Student: How does a binder grip a surface where greasy leucine and methionine side chains lie among charged ones? The target is a J domain-containing protein from Anopheles, and the binder is an 87-residue helical miniprotein.

Target: MLRTHLKRGTEKWLHLTNLRCRSQSAAGKQCWKCSSSDINNTFFCASCGVLRESAEKEDYFELLKLKKDFNIDTLKLVQNYRHIQSMIHPDKFAQKSEHEKAIALEWSSLVNKAYKTLSKSIERGKYLLTLNGVTISEDNTSLDKEFLLAMMDLNESVEDAETADELKNIASNVSVNIEHLNLKLVQHFKANDLDGAKEAIIRLKYMNNIERTVKEKLLHLNLK

Starting binder: GIRQLLKEIRELIKQAFAAKNEHEEKMRRAGLPPSPEAQALETKLKRLPIEFKALSEMPDSDEKERRLRSVKAQVTAALARLQELNS

The two are predicted to dock like this:
């Protein structure tokens, strides 16, 4: 009885701990260097000062010290990113052990990914949707047929345009539509309308692609 | 070439959606739901513009042309079936 209980309980506990111990709480319960149980600091052990192991599933907003919201203070995003880098950038660990240098590289990758994701409104919105269990696929037939046909017509207009003036007119119209969709995206997140936010992001991806195509074609015309 | 093929497919997709809209209007006037065949084509018709866009963004190649001809065949078949329903 004791052997069976201990074996079963220990094996299940170790399996769950191993499966989830990276930050966490298992990893975050004890410092890898001094075994302190203090987990109050994200980057450094409060007891010994060593750089803590990175958290692969940490929320990007928490990592960058921002409120979880689509509407973020972009100045604060940049300031918090710079402050974090001033503490944990790999250059600060050149004279440390190989383990500490490896941890610093992992933090740098994670912090840079978080910053890049939250800096761009579409990527920030997609990330927020992912946190709420909503994904955006390339094969999204939920868009209405009027929008799909309008995008086909707009792409044809870009392809058929022969002058810089025609392309500039298209670019101006696309820019107005992008601005309107960004405003709608803000409103959808404020209203907690995740389906509306998803649709606005999909529409924005189409418009951004057209804007890129117009810019590329303008560049080619100017080079001729 | 591929440029002409792209123009042909765009026109065929527009014609297919117009034919679908015509069928829906005829059934609405008769007080009837759209036919089961027209309903089965709806998801396929919505995917054609999406696939067409993805292919149009590819660099020109024999593979791009082959896949575009497959899209053309699918849209042509869908249009033909919708035209039969409207006749």
């Amino acid at each position: 009885m004791l052997r069976t209980h201990l074996k079963r309980g220990t094996e299940k506990w170790l399996h769950l701990t191993n499966l989830r111990c990276r930050s966490q709480s298992a990893a975050g319960k004890q410092c890898w260097k001094c075994s302190s149980s203090d987990i109050n600091n994200t980057f450094f052990c409060a007891s010994c000062g060593v750089l803590r192991e990175s958290a692969e599933k940490e929320d990007y907003f928490e990592l960058l010290k921002l409120k979880k919201d689509f509407n973020i203070d972009t100045l604060k995003l940049v300031q918090n990113y710079r402050h974090i880098q001033s503490m944990i950038h790999p250059d600060k660990f050149a004279q440390k052990s190989e383990h500490e240098k490896a941890i610093a590289l992992e933090w740098s990758s994670l912090v840079n990914k978080a910053y890049k994701t939250l800096s761009k409104s579409i990527e920030r919105g997609k990330y927020l949707l992912t946190l709420n269990g909503v994904t955006i696929s390339e094969d999204n037939t939920s868009l209405d047929k009027e929008f799909l046909l309008a995008m086909m017509d707009l792409n044809e207009s870009v392809e058929d345009a022969e002058t810089a003036d025609e392309l500039k007119n298209i670019a101006s119209n696309v820019s107005v539509n992008i601005e309107h969709l960004n405003l709608k995206l803000v409103q959808h997140f404020k209203a907690n309308d995740l389906d509306g936010a998803k649709e606005a992001i999909i529409r924005l991806k189409y418009m951004n692609n057209i804007e890129r195509t117009v810019k590329e074609k303008l560049l080619h015309l100017n080079l001729k | 070439g591929i440029r002409q093929l792209l123009k042909e497919i765009r026109e065929l997709i527009k014609q297919a959606f117009a034919a679908k809209n015509e069928h829906e209007e005829k059934m609405r006037r008769a007080g009837l739901p759209p036919s089961p065949e027209a309903q089965a084509l709806e998801t396929k018709l919505k995917r054609l513009p999406i696939e067409f866009k993805a292919l149009s963004e590819m660099p020109d190649s024999d593979e791009k042309e082959r896949r575009l001809r497959s899209v053309k065949a699918q849209v042509t078949a869908a249009l033909a079936r919708l035209q039969e329903l409207n006749s």

Tutor: It has to cover nonpolar atoms without stranding charges away from water or a partner. The structures and binding effects here are all predictions, not experimental findings. Residues we mention with numbers above 100 are the target's, and the rest are the binder's.

Student: In helix 1, I13 rests on the target's M152, while K20 has no steady partner. Quick sanity check on I13F with K20T: gain, loss, or wash?

Tutor: A large predicted gain, making this mutant the current lead. F13 stays on M152, T20 hydrogen-bonds to K145, and the binder's E42 gains a salt bridge to that lysine. Removing a positive charge near K145 may help, but neither swap can take sole credit.

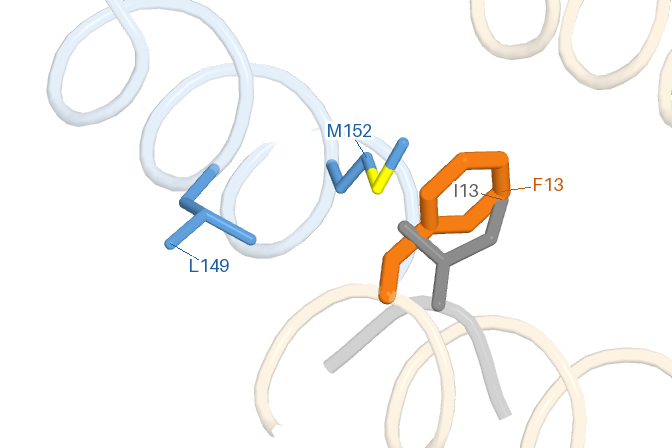
I13F beside target L149 and M152, with the old side chain gray, the new one orange and target residues blue. Only one of the repeated predictions is pictured each time, with dashes for its possible hydrogen bonds; the text counts only contacts that most of the models share.

Student: F17, in helix 1, lies against K145 and L149. True or false: F17K weakens binding.

Tutor: True, predicted binding is far weaker, and no reliable bound arrangement emerges. Lysine probably gives up the ring's nonpolar cover while bringing like charge toward K145.

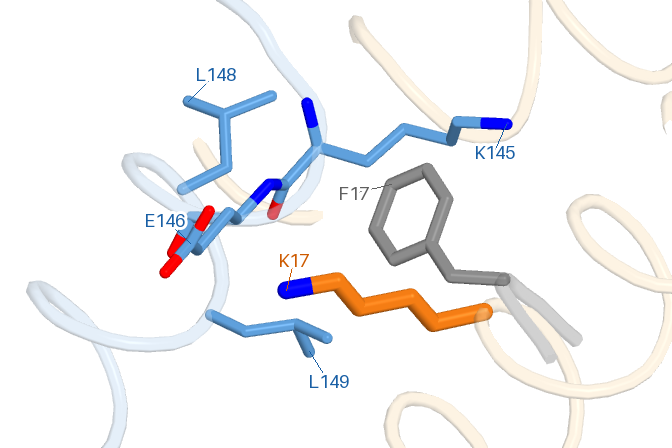
F17K laid onto the earlier pose, near target K145, E146, L148 and L149.

Student: L6, in helix 1, only grazes E159. Is the L6V mutant a stronger binder than the current lead?

Tutor: No, it is predicted to be equivalent, and only improvements carry forward. Valine also just brushes E159, so shortening this side chain probably costs little.

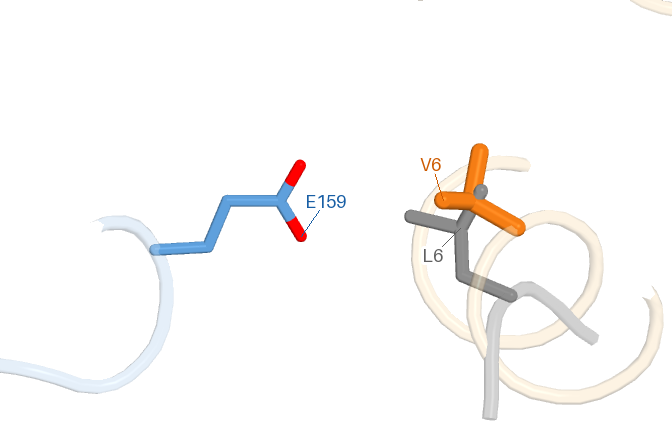
L6V beside target E159.

Student: R3, early in helix 1, forms a salt bridge with D160. After R3K, is binding more or less avid?

Tutor: Apparently neither; modelled binding looks unchanged. Lysine hardly reaches D160, though keeping a positive charge nearby may suffice.

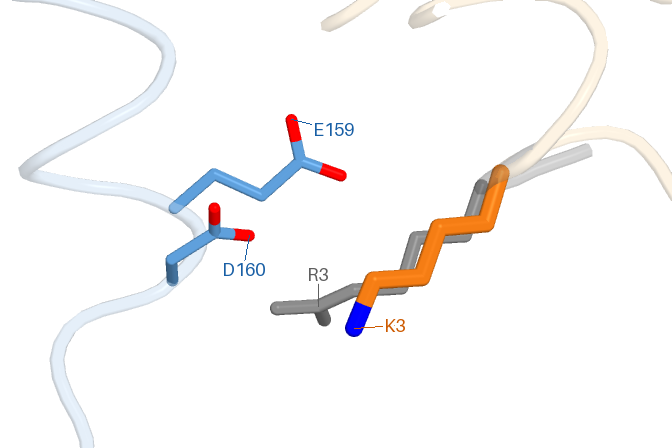
R3K near target E159 and D160.

Student: F13 sits against M152. Verdict on F13V?

Tutor: Neutral, by prediction. Valine still meets M152, while the binder's F52 joins it and F17 reaches L148. The bridge from K7 to D160 is lost. Neighbouring rings may compensate for the smaller side chain.

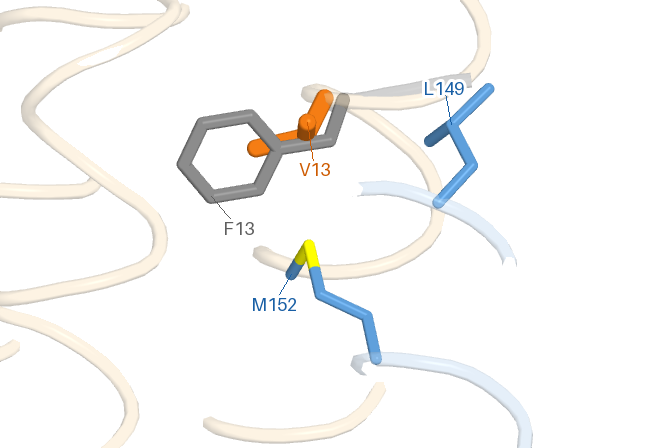
F13V beside target L149 and M152.

Student: L6 skims E159. K46, in helix 2, touches T141 and L148 and hydrogen-bonds to the backbone of L143. What do L6R and K46W do to the strength of the complex?

Tutor: They weaken it, in the model. R6 pairs with E156 and D160, and W46 spreads over N140, T141, L143, K145 and L148. However, the backbone hydrogen bond goes, K7 loses D160, and R10 trades E159 for D153 and E156. The new contacts may displace better ones, and either swap could be responsible.

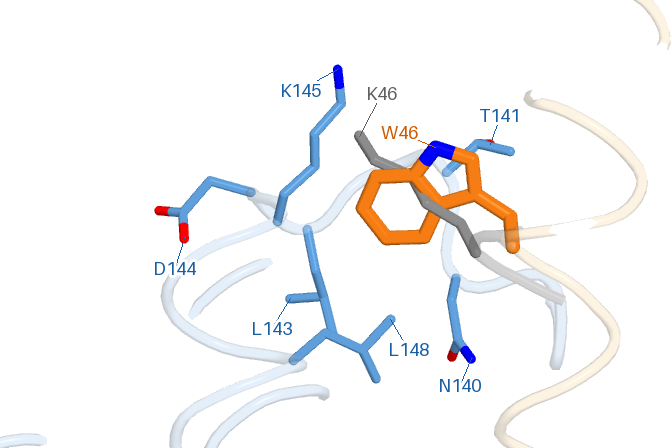
K46W among target N140, T141, L143, K145 and L148.

Student: F13 contacts M152, and T43 in helix 2 scarcely meets T141. Quick check on F13V with T43Y: gain, loss, or wash?

Tutor: A predicted wash. V13 keeps M152, while Y43 lies against D139 and T141 and hydrogen-bonds to D139. Those additions may merely replace interactions with water.

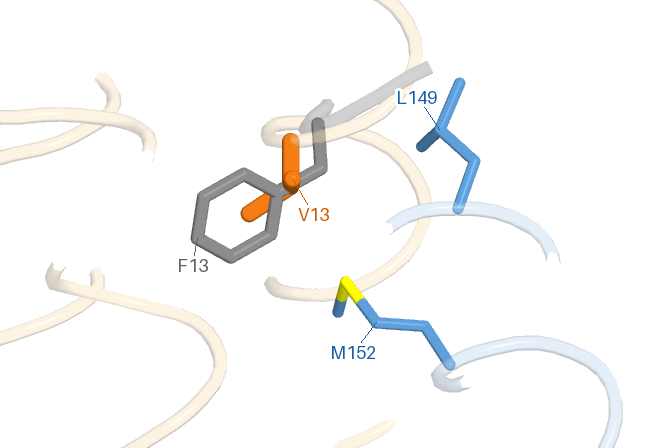
F13V with target L149 and M152.

Student: Back to L6, at the fringe of E159. True or false: L6Q weakens binding.

Tutor: False; computed binding barely shifts. Glutamine makes the same glancing contact, which suggests that this position need not be hydrophobic.

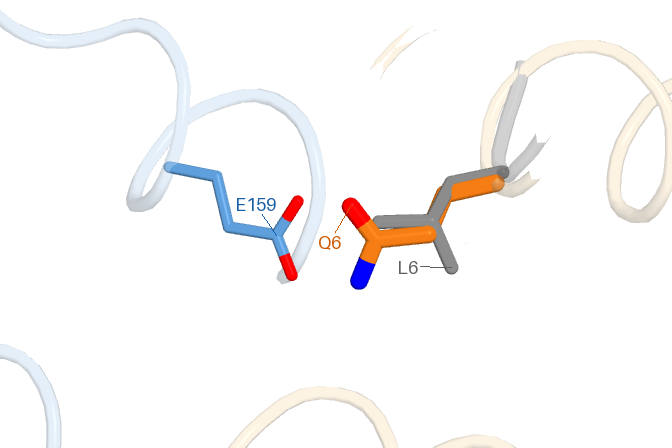
L6Q near target E159.

Student: In helix 2, T43 brushes T141, and I50 grazes E138, N140 and Y206. Does the mutant with T43K and I50L bind more strongly than the current lead?

Tutor: No, about equally in the prediction. K43 settles against T141 and L50 against E138, but neither forms a salt bridge or hydrogen bond. Simply touching these polar residues seems to add little.

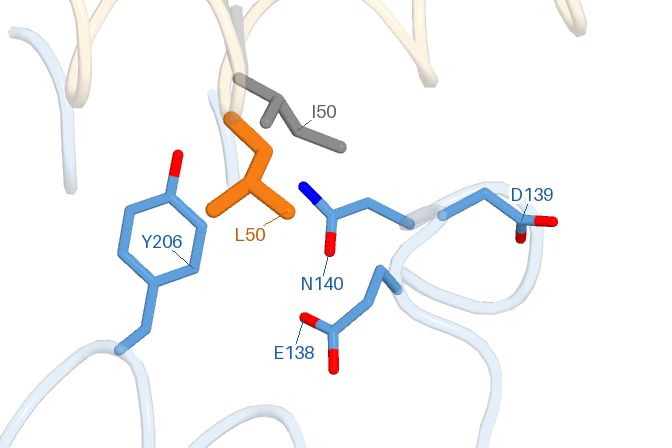
I50L near target E138, D139, N140 and Y206.

Student: R47, in helix 2, bridges to D139 and leans on T141. After R47H, is the target bound more or less avidly?

Tutor: Neither, according to the model. Histidine keeps T141 but loses the salt bridge, while K46 gains a backbone hydrogen bond with N140. The bridge may be dispensable, or its loss offset.

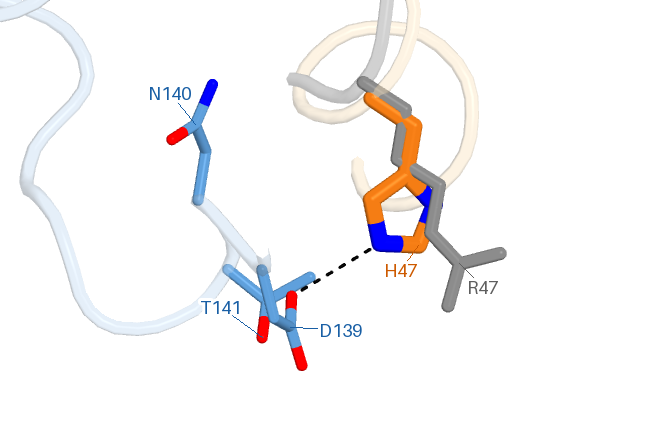
R47H beside target D139, N140 and T141.

Student: F17 covers K145 and L149, while K46 meets T141, L148 and the L143 backbone. Verdict on F17L with K46D?

Tutor: Predicted to be severely detrimental, with no dependable docking to inspect. Leucine lacks the ring's broad face, and aspartate cannot donate lysine's hydrogen bond. Either or both could matter.

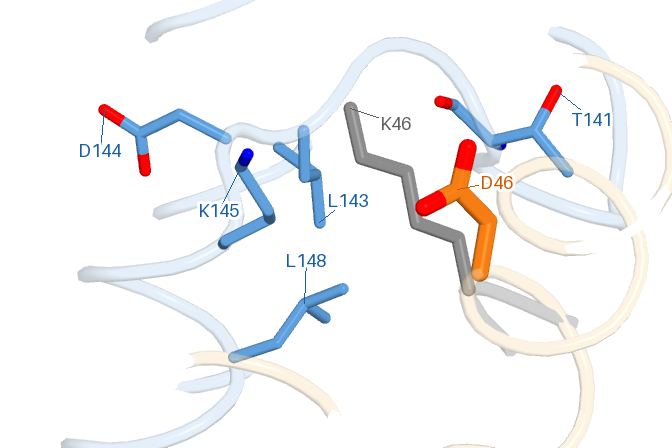
K46D laid onto the earlier pose, near target T141, L143, D144, K145 and L148.

Student: In helix 1, K14 touches L149 and pairs with D153, while E24 pairs with K145. What do K14R and E24R do to the complex's strength?

Tutor: Nothing notable is predicted. R14 keeps both partners and adds a bridge to E156, whereas R24 puts positive charge beside K145. The effects may cancel, or both may be small.

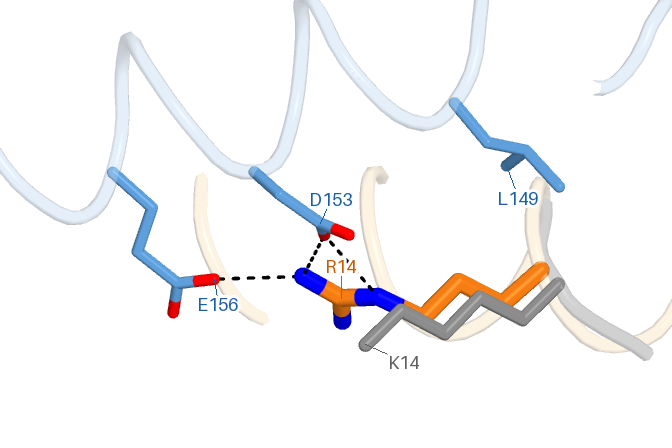
K14R with target L149, D153 and E156.

Student: In helix 2, P49 rests on M152, and I50 lightly meets E138, N140 and Y206. Sanity check on P49A with I50E: gain, loss, or wash?

Tutor: A predicted gain, and both swaps join the current lead. A49 only grazes L148 and M152, E50 hydrogen-bonds to N140 and Y206, and the binder's K53 now touches Y206. Alanine generally suits a helix better than proline, and glutamate can accept hydrogen bonds, so both are plausible contributors.

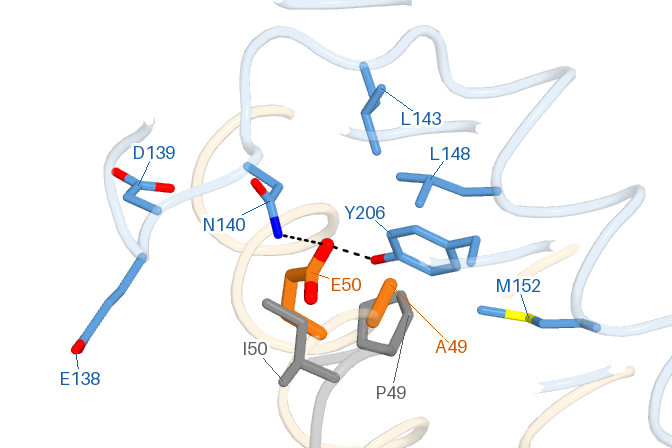
P49A and I50E amid target N140, L148, M152 and Y206.

Student: R3 now engages D160 and the backbone of E159, and F17 still covers K145 and L149. True or false: R3K with F17D weakens binding.

Tutor: True, drastically so in the model, which finds no convincing complex. R3K alone is neutral on the earlier lead, so suspicion falls on aspartate, a poor partner for nonpolar L149.

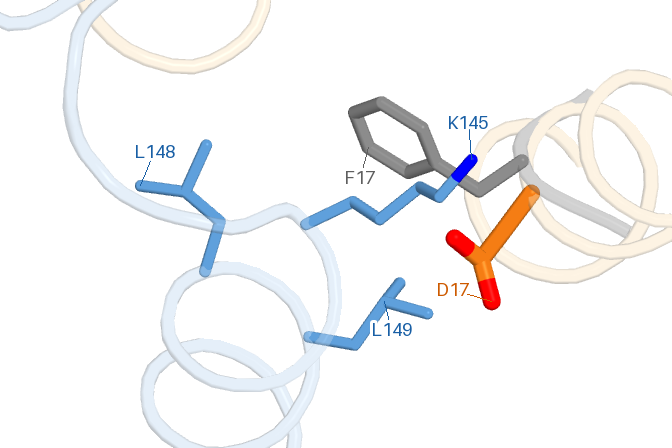
F17D laid onto the earlier pose, beside target K145, L148 and L149.

Student: L6 still just reaches E159. Is the L6M mutant stronger than the current lead?

Tutor: No, its computed binding is equivalent. Methionine finds no lasting contact, consistent with a peripheral position.

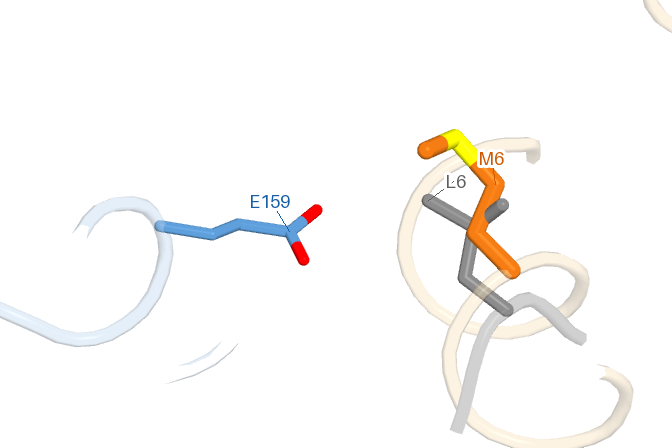
L6M beside target E159.

Student: R10, in helix 1, lies along M152 and E156, hydrogen-bonds to the M152 backbone and bridges to E159. F17 has K145 and L149. After R10Y with F17D, is binding more or less avid?

Tutor: Far less avid, the prediction suggests, and the binder cannot be placed reliably. Tyrosine cannot keep arginine's salt bridge, but F17D also appears in another badly weakened mutant, so the cost of R10Y is unknown.

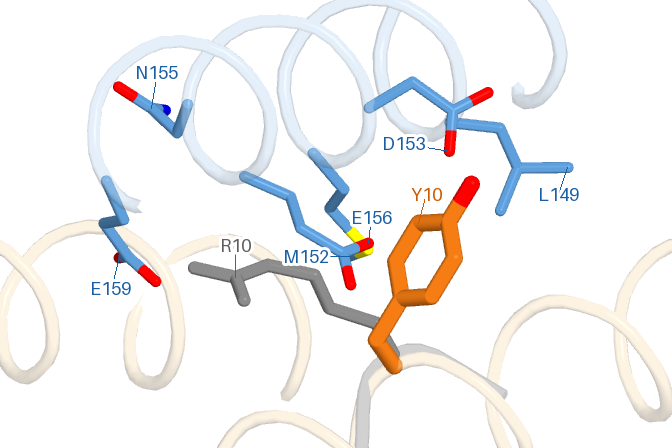
R10Y laid onto the earlier pose, near target M152, D153, E156 and E159.

Student: K7, in helix 1, pairs with E156 and D160, and F17 lies over K145 and L149. Verdict on K7N with F17Y?

Tutor: Strongly detrimental, as modelled. N7 loses both bridges and only skims E156 and E159. Y17 keeps the ring's partners, though E42 nestles less against K145. Lost charge pairing is a likely cause, but the added hydroxyl could also be costly.

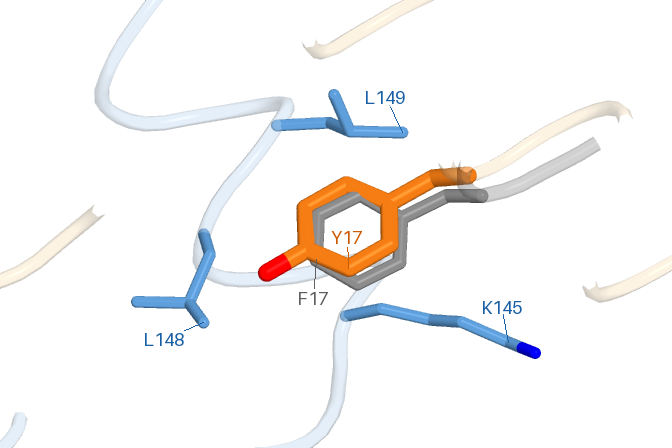
F17Y against target K145, L148 and L149.

Student: K53, in helix 2, touches Y206. What does K53I do to the strength of the complex?

Tutor: It is predicted to strengthen it, and the swap is kept. Isoleucine contacts L148, M151 and M152 as well as Y206. The binder's S56 and E57 gain hydrogen bonds to N155, although E50 loses its bond to Y206. A branched hydrocarbon probably suits this greasy patch better than a charged lysine.

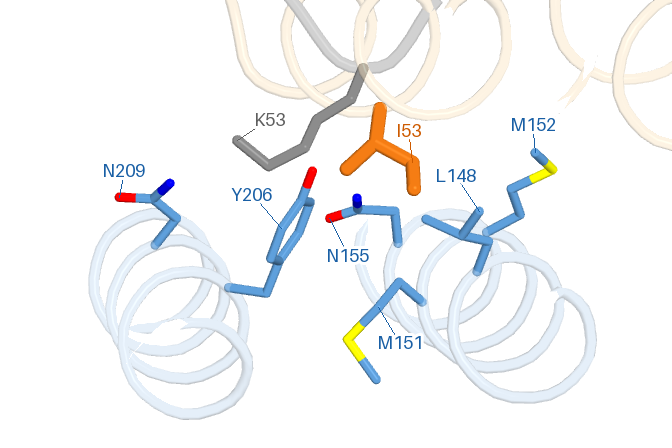
K53I among target L148, M151, M152, N155 and Y206.

Student: Which design comes out best overall?

Tutor: The one carrying I13F, K20T, P49A, I50E and K53I, which is predicted to bind far better than the start.

Its sequence: GIRQLLKEIRELFKQAFAATNEHEEKMRRAGLPPSPEAQALETKLKRLAEEFIALSEMPDSDEKERRLRSVKAQVTAALARLQELNS

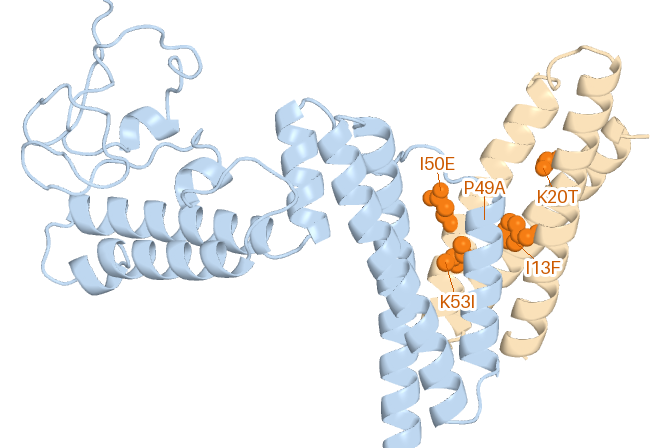
The whole final complex, with the target pale blue, the binder pale orange and side chains that differ from the start as orange spheres.

Student: So what does this target want from a binder?

Tutor: The predictions favor a nonpolar centre with matched polar edges. F17 covers K145 and L149, and I53 covers L148, M151, M152 and Y206. Single swaps support both choices. Position 13 accepts either phenylalanine or valine against M152.

Around that centre, the favored design sets positive R3, K7, R10 and K14 against the target's acidic stripe of D153, E156, E159 and D160. T20, N21, E24 and E42 surround K145, K46 donates a hydrogen bond to the L143 backbone, and A49 and E50 help as a pair. These assignments are less certain, since they rest mostly on contacts and combined swaps.

Positions 6, 43 and 47 tolerate several changes without predicted benefit. The predictions argue against putting a charge at 17, and they suggest caution about giving up K7's salt bridges or trading K46's hydrogen bond for bulk.